# Mutating a minibinder against a DUF1353 protein

The target was a DUF1353 domain-containing protein from Alphaproteobacteria.

Target sequence: MERFPDELVLRKLNGSEWEVQARFRYWSARLLWWIEVPAGFTTDLASIPWFGRWYVSVDGDHTKAAVVHDYLYTRASAATFPSLTRREADRVFREALRLRGVGPIKTWIMYAAVRIGGGRMYRDE

Starting binder sequence: MSKEEILMELIKKIKNLPSDIYSALANAMEASADEDEPDIDYYIKTLKEKGAEEELIQLFKDIF

Predicted starting complex, target first:
């Protein structure tokens, strides 16, 4: 089964924001459910740590996982996942990174960065 | 040292690791991320046996 069946299509907006142009789905084994990121979702890709040159591209292996993770941090995703905690969302991020072929050390570093709370509030908490 | 500073120092140390220490660290990192709180002491011991610097081990533990 294809866990990322859709292409990720992003349009650059003003500043540092991007807009998802078409429905984008991820099957999470941890949640046993589809995470569906709607067209029109905007994100600044805050889940991608800004330090370290090995994170330099929006079209890198990690970007699909970052979009899913940014979406799970929003109140809009609570319609589907009302009881999802920040910790669980961060574990889904780690799952998705590994599925994209991000190596175990880079995956752990990106996971640690979101656990540390790199400037983002989970569902306005 | 802030958690962000610890993470940046850890990244600097990782860039030059011998492949066997890199692999041992990857195993320790995967174990530490497990929600069942696995006993990471086994993985830390393996890092020491492979000759990992104590500073590297301490940086990893301080994030964990």
């Amino acid at each position: 089964m294809e866990r990322f069946p859709d292409e990720l299509v992003l349009r650059k907006l003003n500043g540092s924001e991007w807009e998802v142009q078409a429905r984008f789905r991820y099957w999470s084994a941890r949640l046993l459910w589809w995470i569906e990121v709607p067209a029109g979702f905007t994100t600044d890709l805050a889940s991608i740590p800004w330090f370290g040159r090995w994170y330099v591209s929006v079209d890198g292996d990690h970007t699909k996982a970052a979009v899913v993770h940014d979406y799970l941090y929003t109140r809009a995703s609570a319609a589907t996942f009302p009881s999802l905690t920040r910790r669980e969302a961060d574990r889904v991020f780690r799952e998705a990174l590994r599925l994209r072929g991000v190596g175990p050390i880079k995956t752990w570093i990106m996971y640690a960065a979101v656990r540390i709370g790199g400037g983002r509030m989970y569902r306005d908490e | 040292m802030s958690k962000e500073e610890i993470l940046m120092e850890l990244i600097k140390k990782i860039k030059n690791l011998p492949s066997d220490i890199y692999s041992a660290l990857a195993n320790a990192m995967e174990a530490s991320a497990d929600e069942d709180e696995p006993d990471i002491d086994y993985y830390i011991k393996t890092l020491k046996e492979k000759g990992a610097e104590e500073e590297l081990i301490q940086l990893f533990k301080d994030i964990f």

All structures and binding outcomes described here were computed, not measured.

## Step 1: A26P/M29P

In the starting binder, the first reference, helix 2 residues A26 and M29 both packed against target I105. M29 also met target W108 and hydrogen-bonded to it through the backbone. Computed against the reference, A26P/M29P was strongly negative for binding. No reliable pose emerged. Proline lacks a backbone amide hydrogen, so two of them probably disrupted the helix.

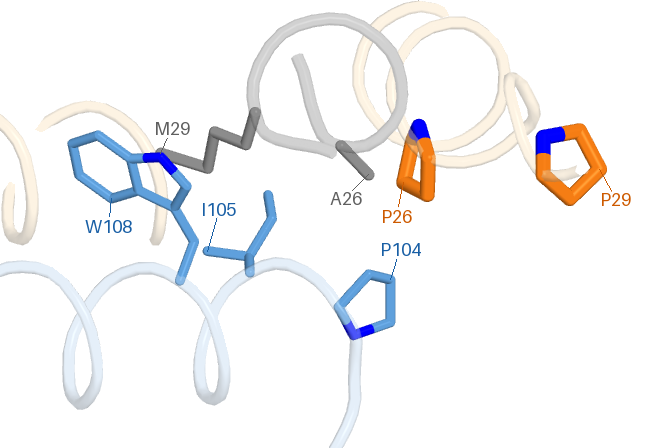
A26P/M29P laid onto the earlier pose near target P104, I105 and W108, with old side chains gray, new ones orange and target residues blue. Only one of the repeated predictions is pictured each time, with dashes for its possible hydrogen bonds; some don't hold up in repeat predictions, and the text doesn't count them.

## Step 2: L7W/A33W

Binder L7, in helix 1, lay against target F51, I109 and A113. Loop residue A33 touched target Y111 and R94, making a backbone hydrogen bond to the latter. The L7W/A33W variant showed greatly reduced predicted binding. Its placement was uncertain, but either bulky indole may have crowded a site suited to something smaller.

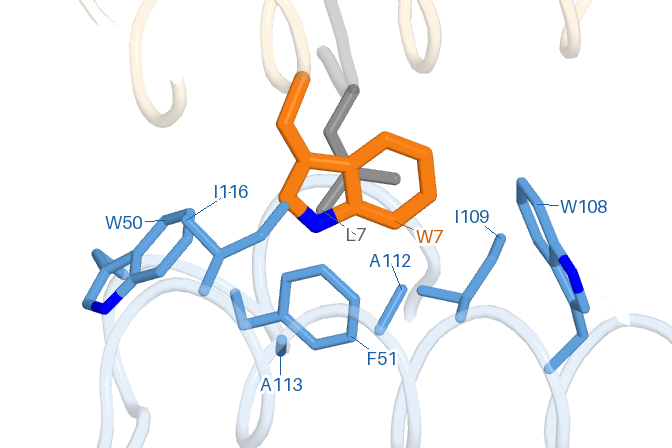
L7W beside target F51, I109, A113 and I116.

## Step 3: E4Q/L7I/M29F

Binder E4 only grazed target W50 and F51, whereas L7 and M29 sat on the hydrophobic patch around target I109 and I105. Relative to the reference, E4Q/L7I/M29F seemed to disfavor complex formation in the model. No dependable contacts could be read. Positions 7 and 29 stayed hydrophobic, suggesting that shape might matter too.

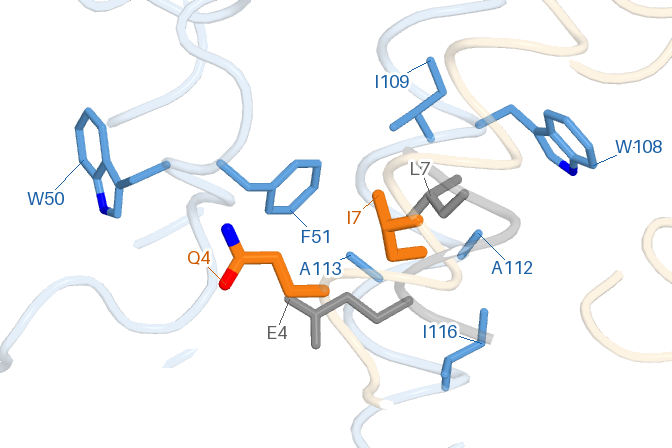
E4Q and L7I near target W50, F51 and I109.

## Step 4: L25I/E35G/F60Y

Binder L25 touched target I105, and F60, in helix 4, touched target W108. Loop residue E35 formed salt bridges with target R30 and R91. The computed effect of L25I/E35G/F60Y was negative for binding, and the pose was unresolved. Glycine removed the bridging carboxylate, although the added branching at 25 or hydroxyl at 60 could equally have been responsible.

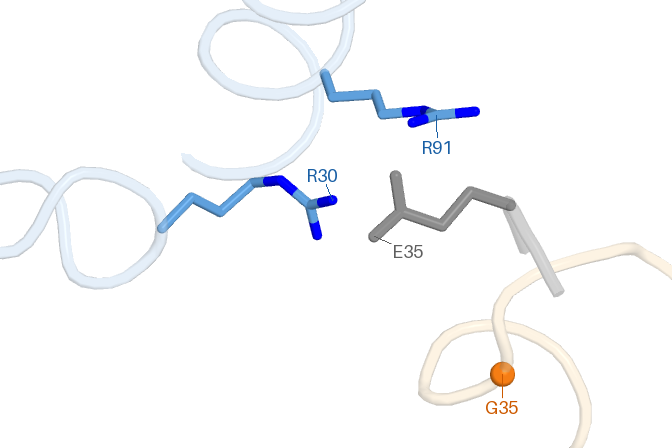
E35G laid onto the earlier pose beside target R30 and R91.

## Step 5: M29I/D34W

Binder M29 spanned target I105 and W108, while D34 barely reached target R94. The M29I/D34W variant showed much weaker predicted binding and could not be placed reliably. Branched isoleucine may have fitted worse than flexible methionine, or tryptophan may have disturbed the polar loop.

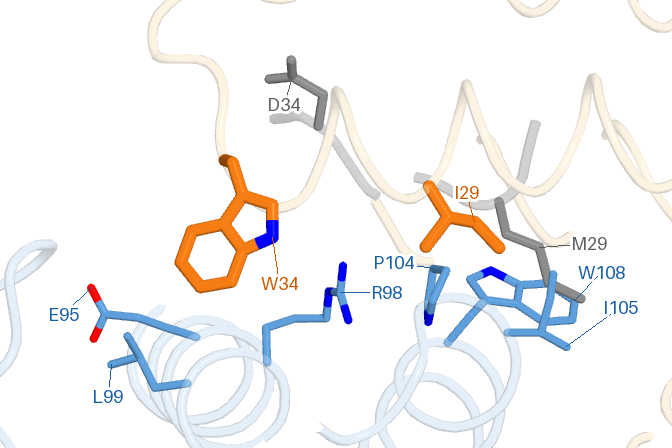
M29I/D34W with target R98, P104, I105 and W108.

## Step 6: S32M/I63M

Binder S32 hydrogen-bonded to target W108, and I63 packed against the same residue. Relative to the reference, S32M/I63M was predicted to disfavor complex formation. The model gave no trustworthy arrangement. Both mutations altered the surroundings of the target's indole, perhaps spoiling the fit around it.

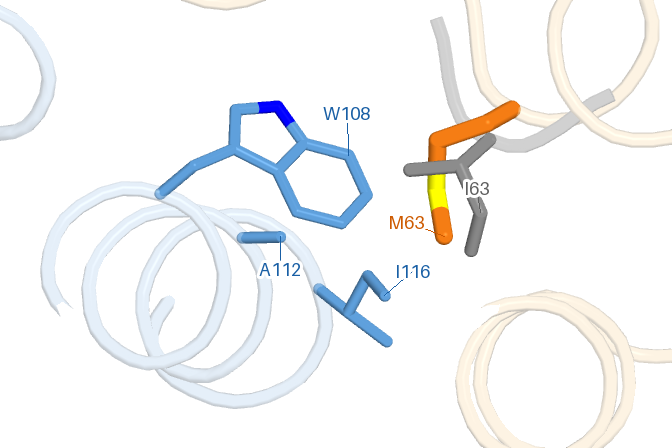
I63M near target W108, A112 and I116.

## Step 7: L25P/F60S

Binder L25 and F60 supplied nonpolar contacts to target I105 and W108, respectively. Computed against the reference, L25P/F60S was strongly negative for binding, with no credible pose. A proline within helix 2 and the loss of a large aromatic side chain could each have undermined the binder's fold as well as its interface.

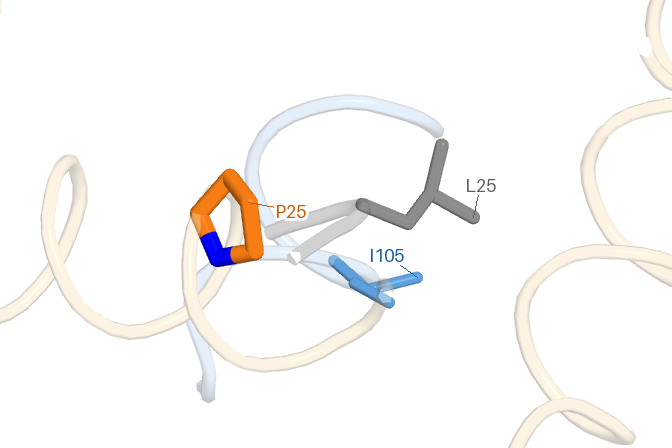
L25P laid onto the earlier pose beside target I105.

## Step 8: Y22I/D34L/I63M

Binder Y22 rested on target I105, D34 brushed target R94, and I63 met target W108. The Y22I/D34L/I63M variant showed reduced predicted binding.

M63 kept W108 and added target A112, but I22 scarcely reached I105 and L34 made no steady contact. Binder I14 also lost I105, and S32 traded its hydrogen bond to W108 for a backbone bond to R94. Thinner coverage of I105 may have outweighed the gains, which included helix 1 contacts with target W50 and W54.

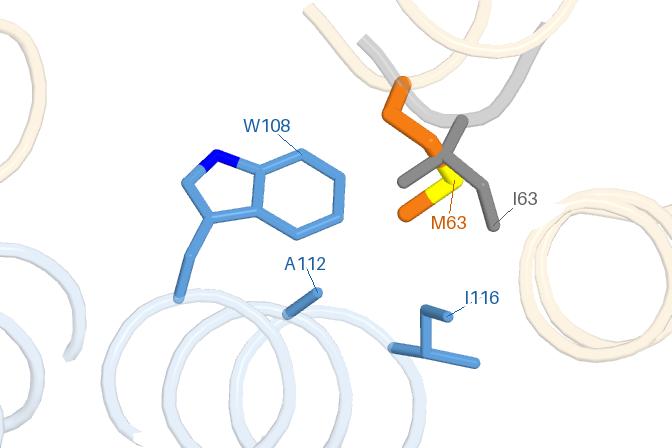
I63M with target W108, A112 and I116.

## Step 9: I11L/A33K/D34E

Binder I11 packed against target F51, W54 and I109. A33 contacted target R94 and Y111, and D34 lightly touched R94. Relative to the reference, I11L/A33K/D34E seemed to favor complex formation in the model, and this variant became the new reference.

The mutated residues themselves explained little: L11 kept only F51, K33 grazed target R98, and E34 had no steady partner. The S32 hydrogen bond was also lost. However, binder D36 gained a salt bridge with target R30, E35 a backbone hydrogen bond to R94, and M29 a contact with target P104. The loop may have settled more favorably against the target's arginines, though no single mutation could be credited.

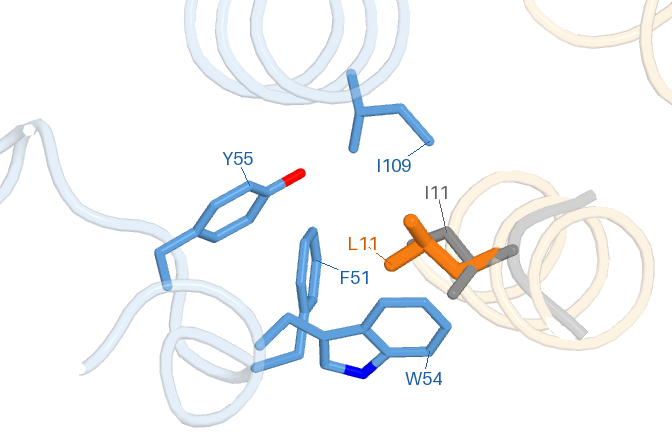
I11L beside target F51, W54, Y55 and I109.

## Step 10: L7H/E37F

In the new reference, L7 packed against target F51, A113 and I116. Binder E37 formed salt bridges with target R87 and R91 and hydrogen-bonded to target Y111. The computed effect of L7H/E37F was strongly negative for binding, leaving the pose undetermined. Both mutations plausibly mismatched their surroundings, putting a polar ring on a hydrophobic patch and a nonpolar ring among charges.

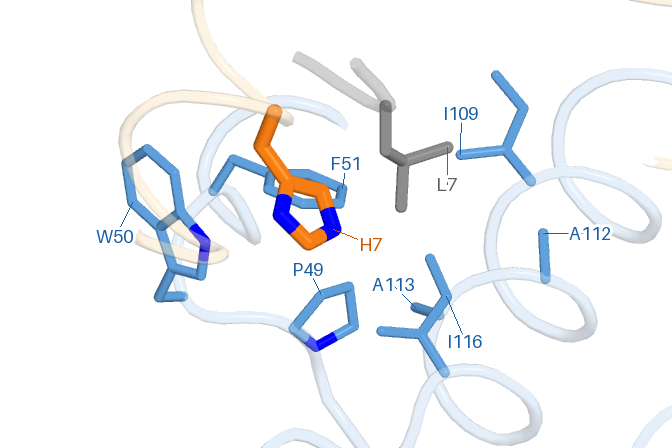
L7H laid onto the earlier pose near target F51, A113 and I116.

## Step 11: M8A/A26Y/Y43K

Binder M8 touched target W50 and F51, A26 touched target I105, and Y43, in helix 3, touched target W108. The M8A/A26Y/Y43K variant showed sharply reduced predicted binding and no convincing pose. Tyrosine may have been too large at 26, while the other mutations removed side chains suited to packing on aromatic rings.

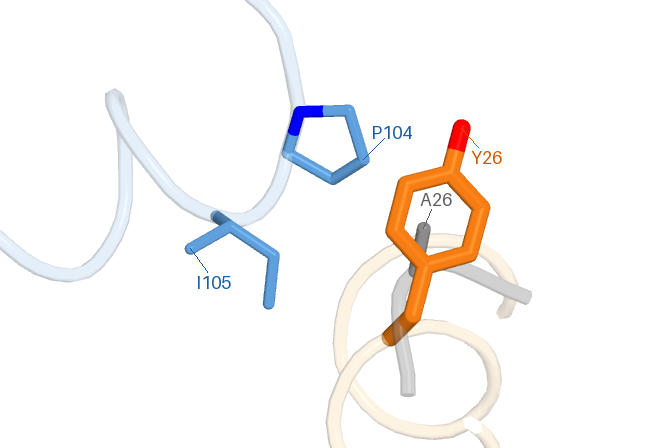
A26Y beside target P104 and I105.

## Step 12: L11I/E53D

Binder L11 packed only on target F51, and loop residue E53 had no steady target contact. Relative to the reference, L11I/E53D was predicted to favor complex formation, and both mutations were carried forward.

The restored isoleucine again reached target F51, W54 and I109, and binder E37 gained packing against target R91. D53 made no steady contact. Better filling of the hydrophobic site was the likelier explanation, although an indirect effect of E53D could not be excluded. This also hinted that step 9 had gained despite I11L.

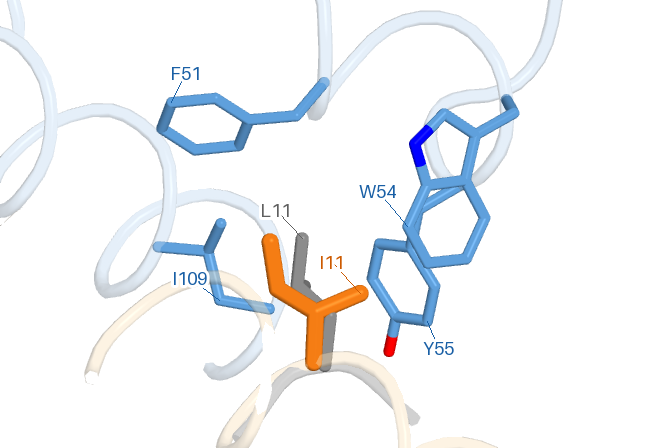
L11I among target F51, W54, Y55 and I109.

## Step 13: E4G/I11V/A26V

Binder E4 now packed on target I116, I11 on target F51, W54 and I109, and A26 on target I105. Computed against the reference, E4G/I11V/A26V was negative for binding.

V11 kept its partners and added target Y55, and V26 added target P104. However, G4 hardly touched I116, binder M8 lost F51, and E37 lost its packing on target R91. Touching additional residues did not ensure a better fit, and glycine and valine, both poorer helix formers, may have weakened the helices.

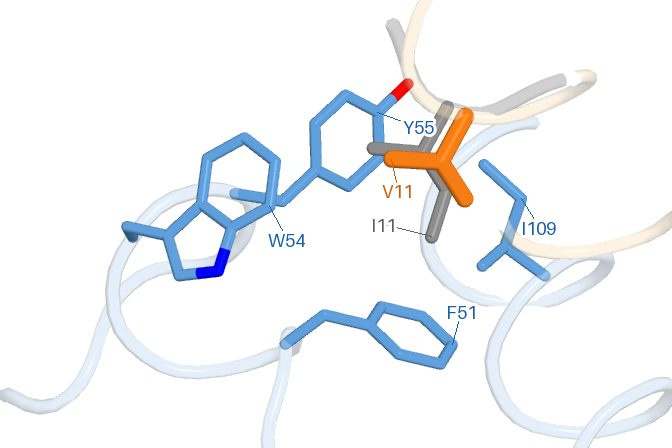
I11V among target F51, W54, Y55 and I109.

## Step 14: K33P/E35K

Binder K33 barely met target R98, and E35 made a backbone hydrogen bond to target R94. The K33P/E35K variant showed essentially unchanged predicted binding, and the reference was kept.

P33 had no steady contact, and K35 only grazed R94. Even a charge reversal was tolerated, probably because D36 and E37 now supplied the loop's salt bridges. Proline, too, appeared acceptable in this loop.

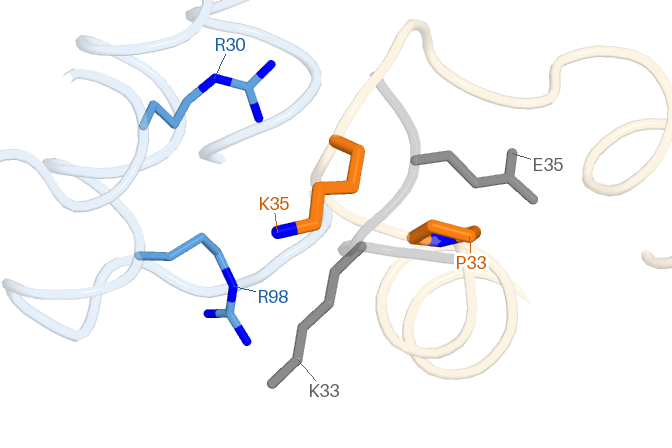
K33P/E35K near target R30 and R98.

## Step 15: K15Q/I40A/I63R

Binder K15 lay against target W54, while I40 and I63 both packed on target W108. Relative to the reference, K15Q/I40A/I63R seemed to disfavor complex formation strongly in the model.

Q15 kept W54 and added target Y55, but neither A40 nor R63 held a steady contact. Binder E37 and P38 also lost packing on target R91 and Y111, respectively. Stripping two hydrophobic partners from W108 was the likeliest cause.

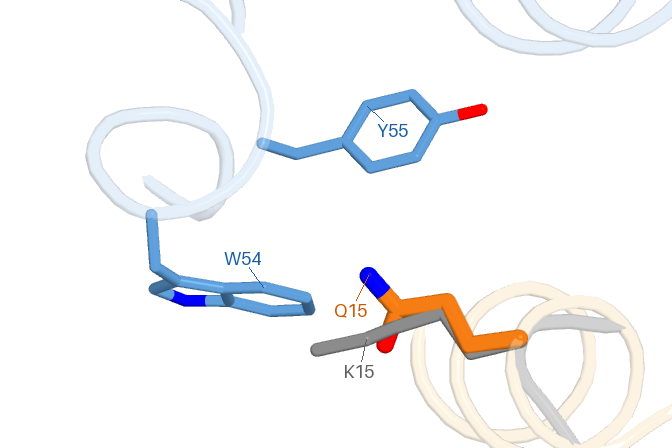
K15Q beside target W54 and Y55.

## Step 16: E35V/E37Q/F60L

Binder E35 made a backbone hydrogen bond to target R94, E37 engaged target R87, R91 and Y111, and F60 touched target W108. The computed effect of E35V/E37Q/F60L was negative for binding.

L60 retained W108, V35 had no steady partner, and Q37 barely reached R91. Binder D36 gained a salt bridge to R91 and E30 packed on target P104, apparently without compensating. Since position 35 had tolerated change in step 14, losing the charge at 37 was the leading suspect.

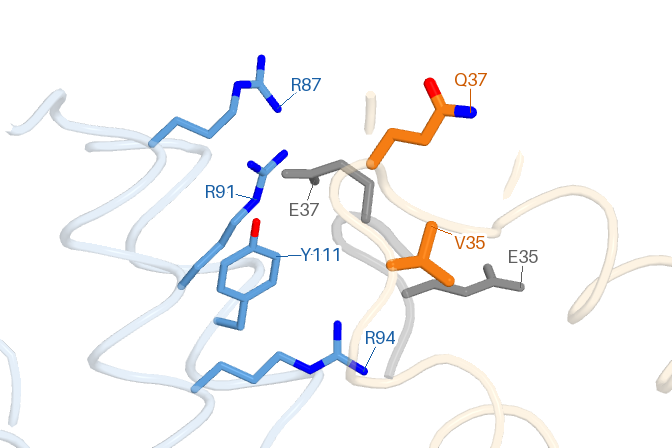
E35V/E37Q with target R87, R91, R94 and Y111.

## What the predictions favored

The best design came from step 12 and differed from the start by A33K/D34E/E53D. Its interface was modelled with confidence, and its predicted binding was far better.

Final binder sequence: MSKEEILMELIKKIKNLPSDIYSALANAMEASKEEDEPDIDYYIKTLKEKGADEELIQLFKDIF

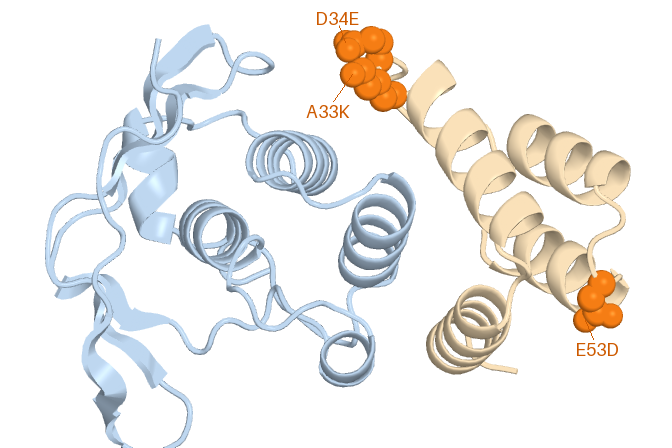
The final complex, with the target pale blue, the binder pale orange and side chains differing from the start as orange spheres.

Because mutations always came in groups, preferences at single positions remained inferences. The predictions favored a closely fitted hydrophobic face. In the binder's first helix, that meant leucine at 7, against target F51, A112, A113 and I116, and isoleucine at 11, against target F51, W54 and I109. Target I105 was best covered by binder I14, Y22, L25, a small A26 and a flexible M29. Target W108 was surrounded by nonpolar and aromatic binder side chains, notably L10, M29, P38, I40, Y43, F60 and I63.

Beside this face, the target's arginines favored acidic partners: binder E30 for R98, D36 for R30, and E37 for R87 and R91. Binder positions 33 and 35 were more permissive once D36 and E37 were engaged.

The predictions argued against proline in helix 2, large rings at 7 or 26, small or charged replacements around target W108, and removal of the carboxylate at 37.